# Design review: a minibinder for an IrrE N-terminal-like domain-containing protein

An arginine in a loop beside a largely hydrophobic helix was the landmark of this site on the target, an IrrE N-terminal-like domain-containing protein. All structures and outcomes described here were computed, and none was verified in the laboratory.

Target sequence: MKHGHATASTYHPWRMLRTDWAHVELEHTDDIPCGRLADTNGIDHIRMRRRLYQVERRCALAHELIHLERGNTGECSPALQAEASREAARWLIPWEQLLAAVRWSRGESELADELWVTVPILRARTGALRAVELMEIAFAVHDAHYIMPGDE

Starting binder, 90 residues: MSSRRERAKRLVEEALDFLLELLRRILGPGIEKAERELREIIDEMFEDEDATARYVERFRRTEDGEEELIELDLEVRFSNGSVLVFSAKK

Co-folded model of the target and the binder:
Amino acid sequence: MKHGHATASTYHPWRMLRTDWAHVELEHTDDIPCGRLADTNGIDHIRMRRRLYQVERRCALAHELIHLERGNTGECSPALQAEASREAARWLIPWEQLLAAVRWSRGESELADELWVTVPILRARTGALRAVELMEIAFAVHDAHYIMPGDE
Amino acid sequence: MSSRRERAKRLVEEALDFLLELLRRILGPGIEKAERELREIIDEMFEDEDATARYVERFRRTEDGEEELIELDLEVRFSNGSVLVFSAKK
């Protein structure tokens, strides 16, 4: 099982690396700026910190693949990093999976675990929600309660 | 417009406060932008239409003797025929 989780997900960053980005070298090293889990030159090289949890590797790879897809070479601004996180989060957390997971989660940590993402990636997803999406989530998490019948 | 509309709008705002508190617990603190956008949409719904509300609350006594809202059901019927329903349980 390549995903590591049983939930239905079509997005697979490791498969993309082996196929669409087969020319890209992945180096495992701790020689990365403090506070970062991975980086890329935006062309053909990704560095990833050693001894990461699988979920951290999954999210970090997805983020760096966005930089590769967009051709972001050189040092990226905080805004560009935030945009990459938002895009990675949209791929890692499809809308239907978010809707399904919110019904069973009691908090942010549990929701991130159910979706197999880190909390920072979850926050990139939820921070980009629109009002209509928030209302749809609200309907998904309601318990069934008495609602005034029909035309009463 | 009318006191019915003002009452219905106030009840919607109260229901939103309850619901959004529940949603922040599940989704985390970052949904503020979506919350603000939602309140703007609600304001717009009430600007164009009269409305009536049916509203049920259930409370539970806390350990220090105060009442805590634990359940809310709200139905708002607008003059254009639209219906807005909130149902939430803590």

In the starting model, binder E37, on helix 2, formed a salt bridge with that arginine, target R130. Binder helix 1 laid hydrophobic side chains against target L134, I137, A138 and V141, while binder strand 3 reached target I147. Each trial mutated the binder and was compared with the baseline, the best design up to that point.

## The hydrophobic face and the neighboring strand

Trial 1 introduced L27W/I41T. Binder L27, at the end of helix 1, had rested against target T126 and I137, while I41 on helix 2 only grazed target A131. The calculation strongly disfavored the pair, and it was dropped. W27 kept the leucine's partners and added target V102 and L111, whereas T41 made no lasting contact. Other contacts rearranged, and binder E37 lost its hydrogen bond to the backbone of target A131. The bulky indole may have displaced its neighbors, although neither mutation was tested alone.

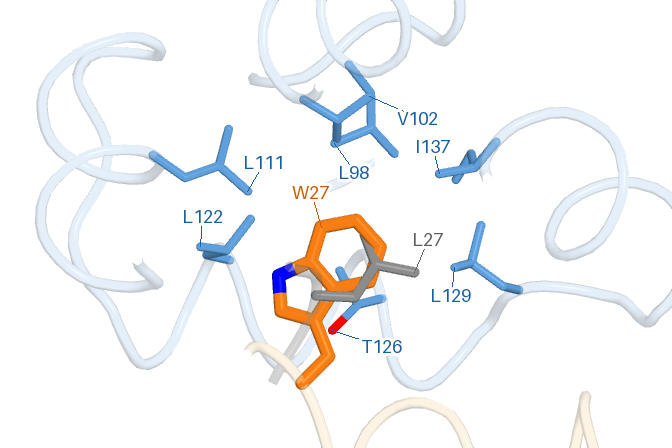
L27W is shown with the old side chain in gray, the new one in orange, and target residues including V102, L111, T126 and I137 in blue. Each close-up shows one of several predicted models, with close polar atoms joined by dashes; a bond that most other predictions lack is treated as absent in the text.

Trial 2 tested L20V/V83R. On helix 1, binder L20 had touched target L134; V83 on strand 3 had no regular partner. This combination was expected to enhance affinity and became the baseline. V20 gave up its contact, but R83 lay against target I147, made a backbone-to-backbone hydrogen bond with it and formed a salt bridge with target E152. Binder A88 also met target H142. Closer strand pairing was a plausible explanation, though the mutations' contributions could not be separated.

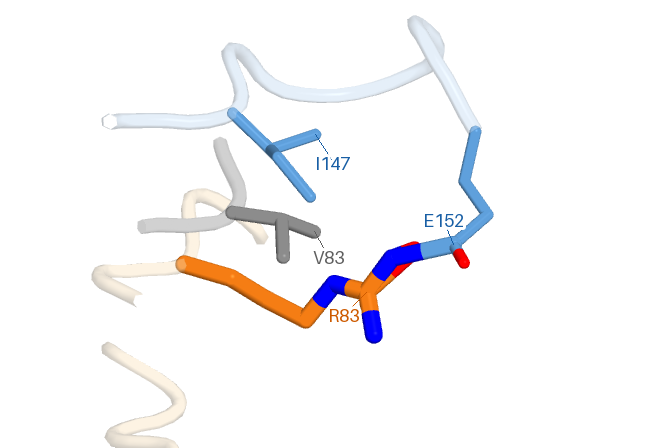
V83R is shown with target I147 and E152.

In trial 3, I26L/L38F changed binder I26 on helix 1, which had contacted target V102, and L38 on helix 2, which had contacted target M135. The calculation showed no real preference, so the baseline stayed. L26 reached target S105, G107 and L111 as well as V102, and F38 remained on M135. Either the added contacts were worth little or the two mutations offset each other.

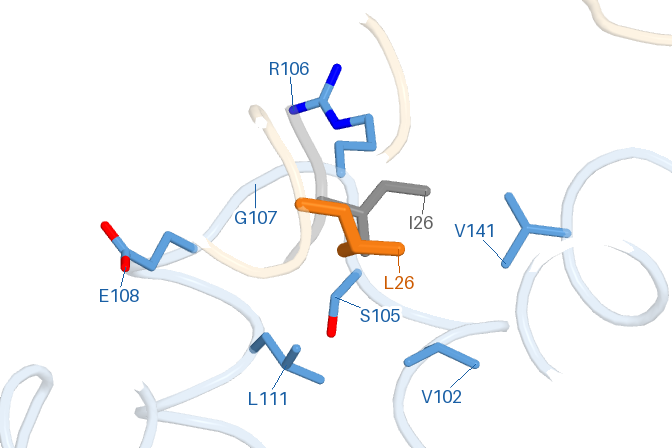
I26L is shown among target residues including V102, S105, G107 and L111.

## Helix 2 and the arginine loop

Trial 4 made the single mutation A34L on helix 2, where the alanine had nestled against target L129, R130 and L134. It was expected to hurt severely and was discarded. The binder could no longer be placed reliably, leaving no new contacts to interpret. The helix probably approached the target too closely here to accommodate leucine.

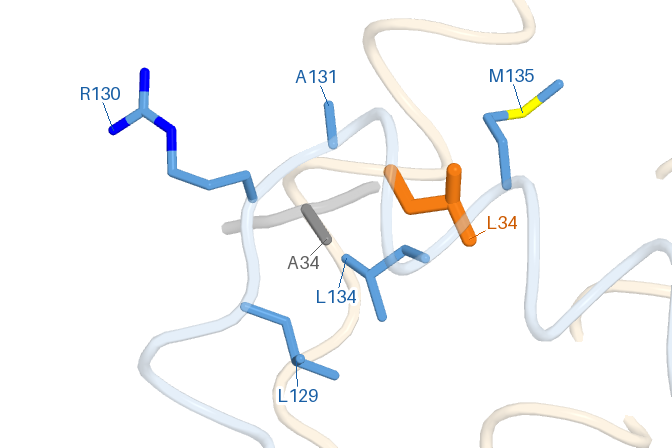
A34L is shown beside target L129, R130, A131, L134 and M135.

Trial 5, G28S/L38N, altered a loop glycine that had brushed target E108 and the leucine resting on target M135. The pair was heavily disfavored by the calculation and was set aside. No dependable binding arrangement emerged. Polar asparagine may have been a poor partner for methionine, or serine may have restricted a turn that needed glycine's flexibility.

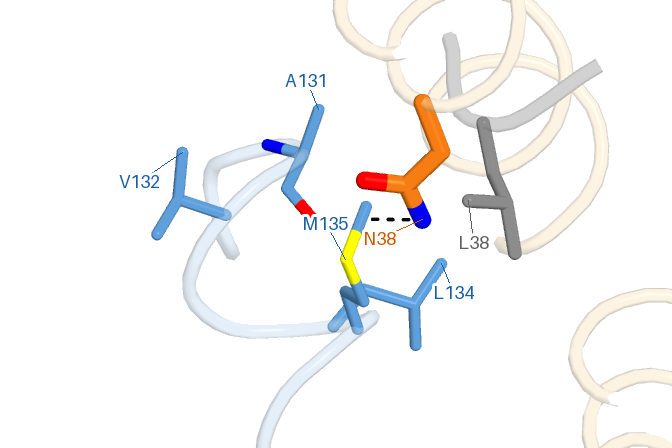
L38N is shown with target A131, V132, L134 and M135.

In trial 6, E37A replaced the glutamate that had paired with target R130 and hydrogen-bonded to the backbone of target A131. Affinity was expected to fall, and the baseline kept E37. The alanine merely skimmed A131. Removing the carboxylate eliminated both polar interactions, which likely explained the cost.

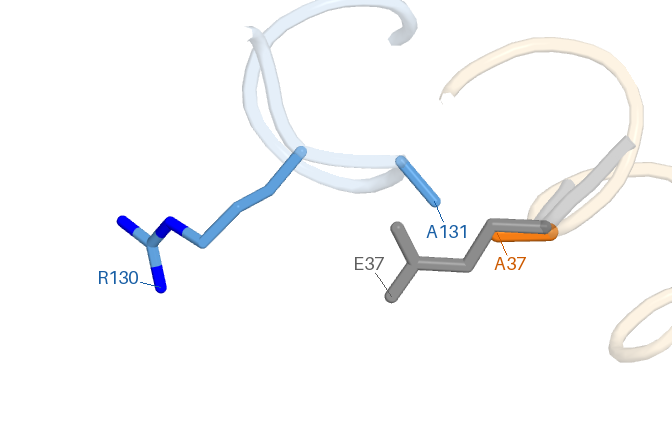
E37A is shown next to target R130 and A131.

## The end of helix 1

Trial 7 took I26L alone, again replacing the isoleucine that touched target V102. The calculation favored it, and it joined L20V/V83R in the baseline. L26 spread across target V102, S105, G107 and L111, and the backbone of binder L27 gained a hydrogen bond to target T126, although binder I31 loosened its contact with target L134. Leucine branches farther from the backbone than isoleucine, which may have suited this pocket. The comparison also suggested that L38F had cancelled the benefit in trial 3.

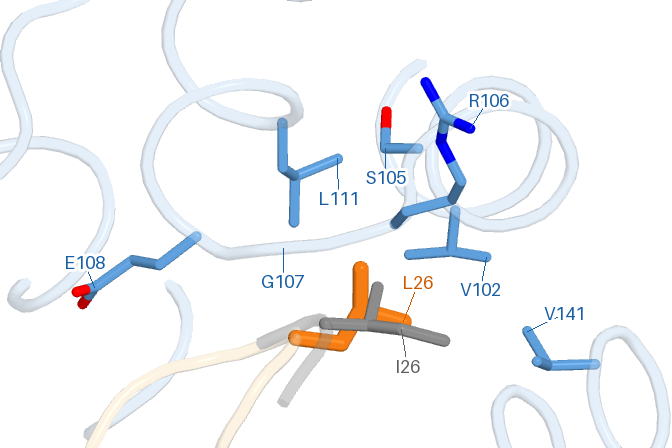
I26L is shown with target V102, S105, G107, L111 and their neighbors.

## Strand 3 and the helix junction

Trial 8 combined N80M/F86R. Binder N80, in a loop, had made glancing contact with target P149, as had F86 on strand 3 with target A144. The mutations were expected to reduce affinity sharply and were not kept. Neither new side chain engaged the target steadily, and the binder shifted, separating its L22 from target H142 and its M45 from target Y146. Exchanging an aromatic group for a charge may have disturbed the binder's own packing, but N80M could also have contributed.

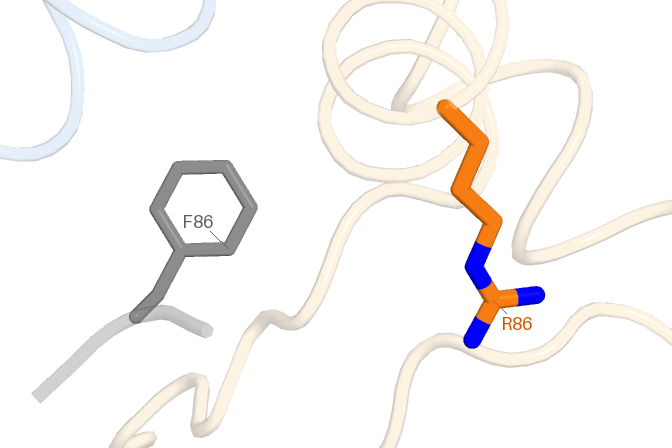
F86R is shown with the old binder laid onto the new pose and no target residue near enough to draw.

Trial 9 tried R4E/S87H. Binder R4, early in helix 1, had no persistent target contact, and S87 on strand 3 lightly touched target H142, D143 and A144. The pair was expected to make little difference and was not adopted. E4 stayed off the interface and H87 only brushed H142 and D143, consistent with both positions being peripheral.

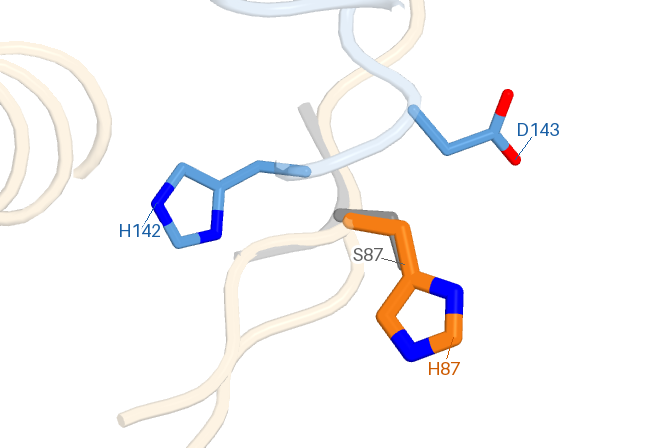
S87H is shown beside target H142 and D143.

Trial 10 applied L27Y/E37L. Binder L27 had lain against target T126 and I137, and E37 had bonded with target R130 and A131. The calculation disfavored this variant by a wide margin, leaving the baseline unchanged. Its position on the target was uncertain. Leucine could not supply the salt bridge, and tyrosine may have crowded position 27, as suspected for tryptophan, but their separate effects were unknown.

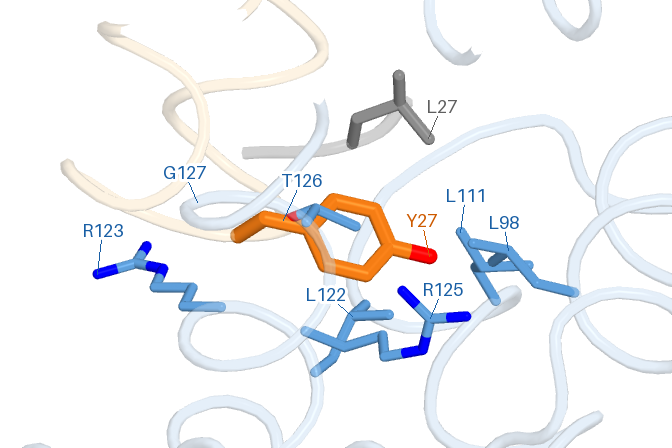
L27Y is shown with the variant laid onto the earlier design's pose, near target residues including L111, L122, R123 and T126.

Trial 11 isolated S87H, at the serine bordering target H142, D143 and A144. It was neither favored nor disfavored, and serine was retained. Histidine again made only marginal contact with H142 and D143, suggesting that trial 9 had not concealed opposing effects.

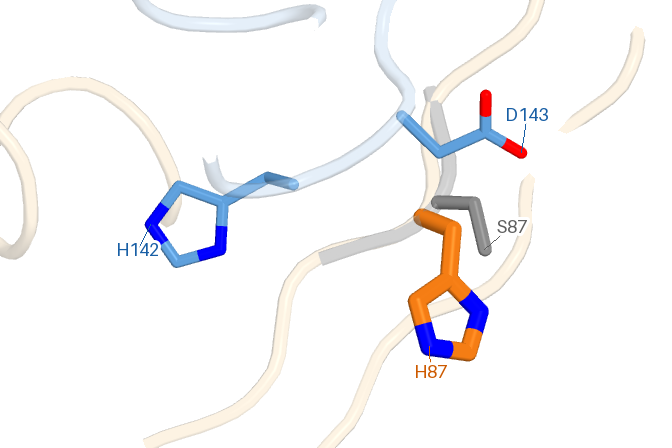
S87H is shown with target H142 and D143.

Trial 12 placed I31E in the loop between the binder's helices, where isoleucine had lightly touched target T126 and L134. A large loss of affinity was predicted, and the mutation was rejected. The model gave no trustworthy placement for the binder. A charge may have been costly beside this hydrophobic surface, or the isoleucine may have helped hold the binder's turn together.

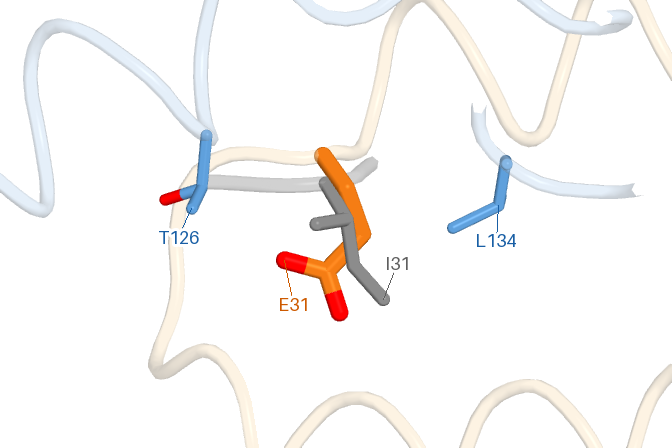
I31E is shown near target T126 and L134.

## Around target H142 and across the binder's sheet

In trial 13, L22F changed a helix 1 leucine that had leaned on target H142. The mutation was expected to hurt and was left out. F22 touched both target V141 and H142, but neighboring binder L23 lost contact with target A138. The ring may have gained its reach at the expense of the helix's fit.

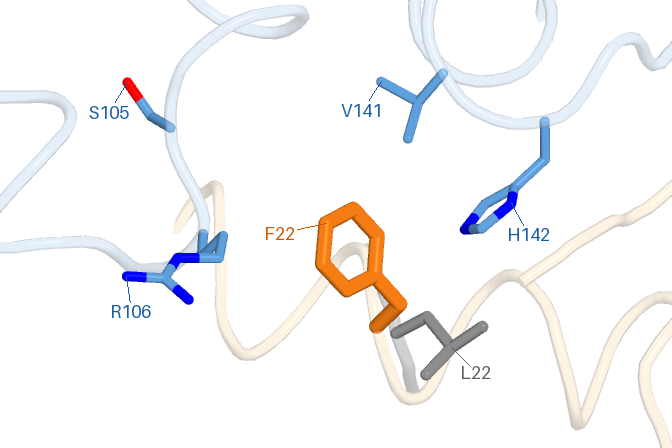
L22F is shown with target S105, R106, V141 and H142.

Trial 14 examined I70V on strand 2, where the isoleucine had no steady target partner. The calculation was essentially indifferent, and the baseline stood. Valine also stayed clear of the target, so the binder apparently tolerated this small trim.

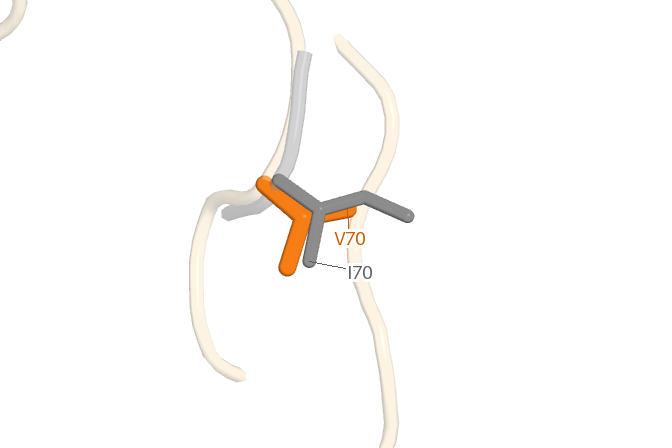
I70V is shown with no target residue close enough to draw.

Trial 15 made L23A on helix 1, where leucine had covered target L134 and A138. Predicted affinity was about the same, and the mutation was not carried forward. A23 retained only A138. Nearby, binder F18 and L19 made new interactions with target H142 and L19 moved from target A138 to F139, while binder L22 lost H142 and R25 lost its backbone hydrogen bond to target E108. These gains and losses may have balanced out.

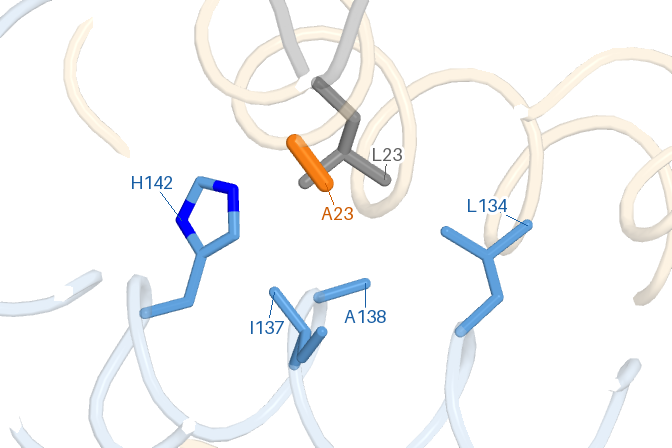
L23A is shown among target L134, I137, A138 and H142.

Trial 16 introduced A88T on strand 3, where alanine had sat against target H142. The calculation disfavored it, so alanine remained. Threonine made only faint contact with H142, perhaps because its branched, polar side chain fitted less neatly than a methyl group.

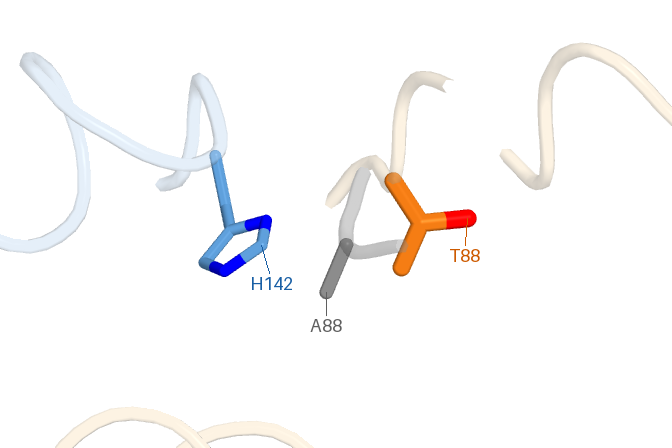
A88T is shown beside target H142.

## The whole interface

The best design came from trial 7 and carried L20V/I26L/V83R. It was favored over the starting binder, and its interface was predicted with confidence. Binder R83 and V85 formed backbone hydrogen bonds with target I147 and H145, respectively, although the salt bridge to target E152 seen in trial 2 was not among the final contacts.

Final binder sequence: MSSRRERAKRLVEEALDFLVELLRRLLGPGIEKAERELREIIDEMFEDEDATARYVERFRRTEDGEEELIELDLEVRFSNGSRLVFSAKK

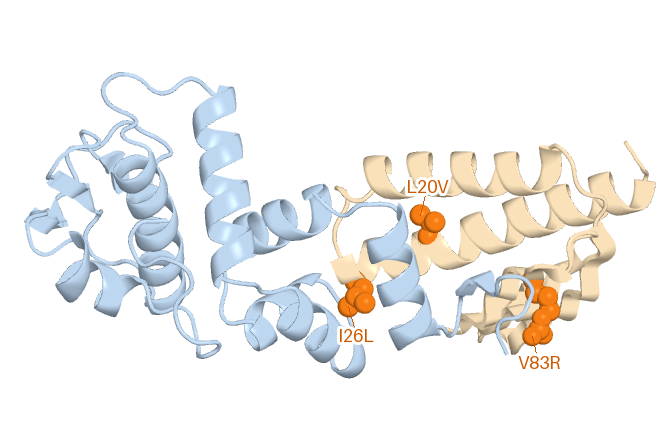
The final complex is shown with the target in pale blue, the binder in pale orange and the side chains that differ from the start as orange spheres.

The predictions favored a binder with closely fitted aliphatic side chains: leucine at 26 for the pocket around target V102 and L111, and a small residue at 34 against target R130 and L134. They also favored glutamate at 37 for target R130 and the A131 backbone, with leucine at 22 and alanine at 88 against target H142. Leucines at 27 and 38, and strand pairing with target I147 through R83, appeared worth keeping, though that evidence came from combined mutations. Binder positions 4, 23, 70 and 87 tolerated the substitutions tried. The predictions argued against extra bulk at 22, 34 or 88, an acidic residue at 31 and removal of the carboxylate at 37. Less certainly, they argued against aromatics at 27 or 38, G28S/L38N and N80M/F86R.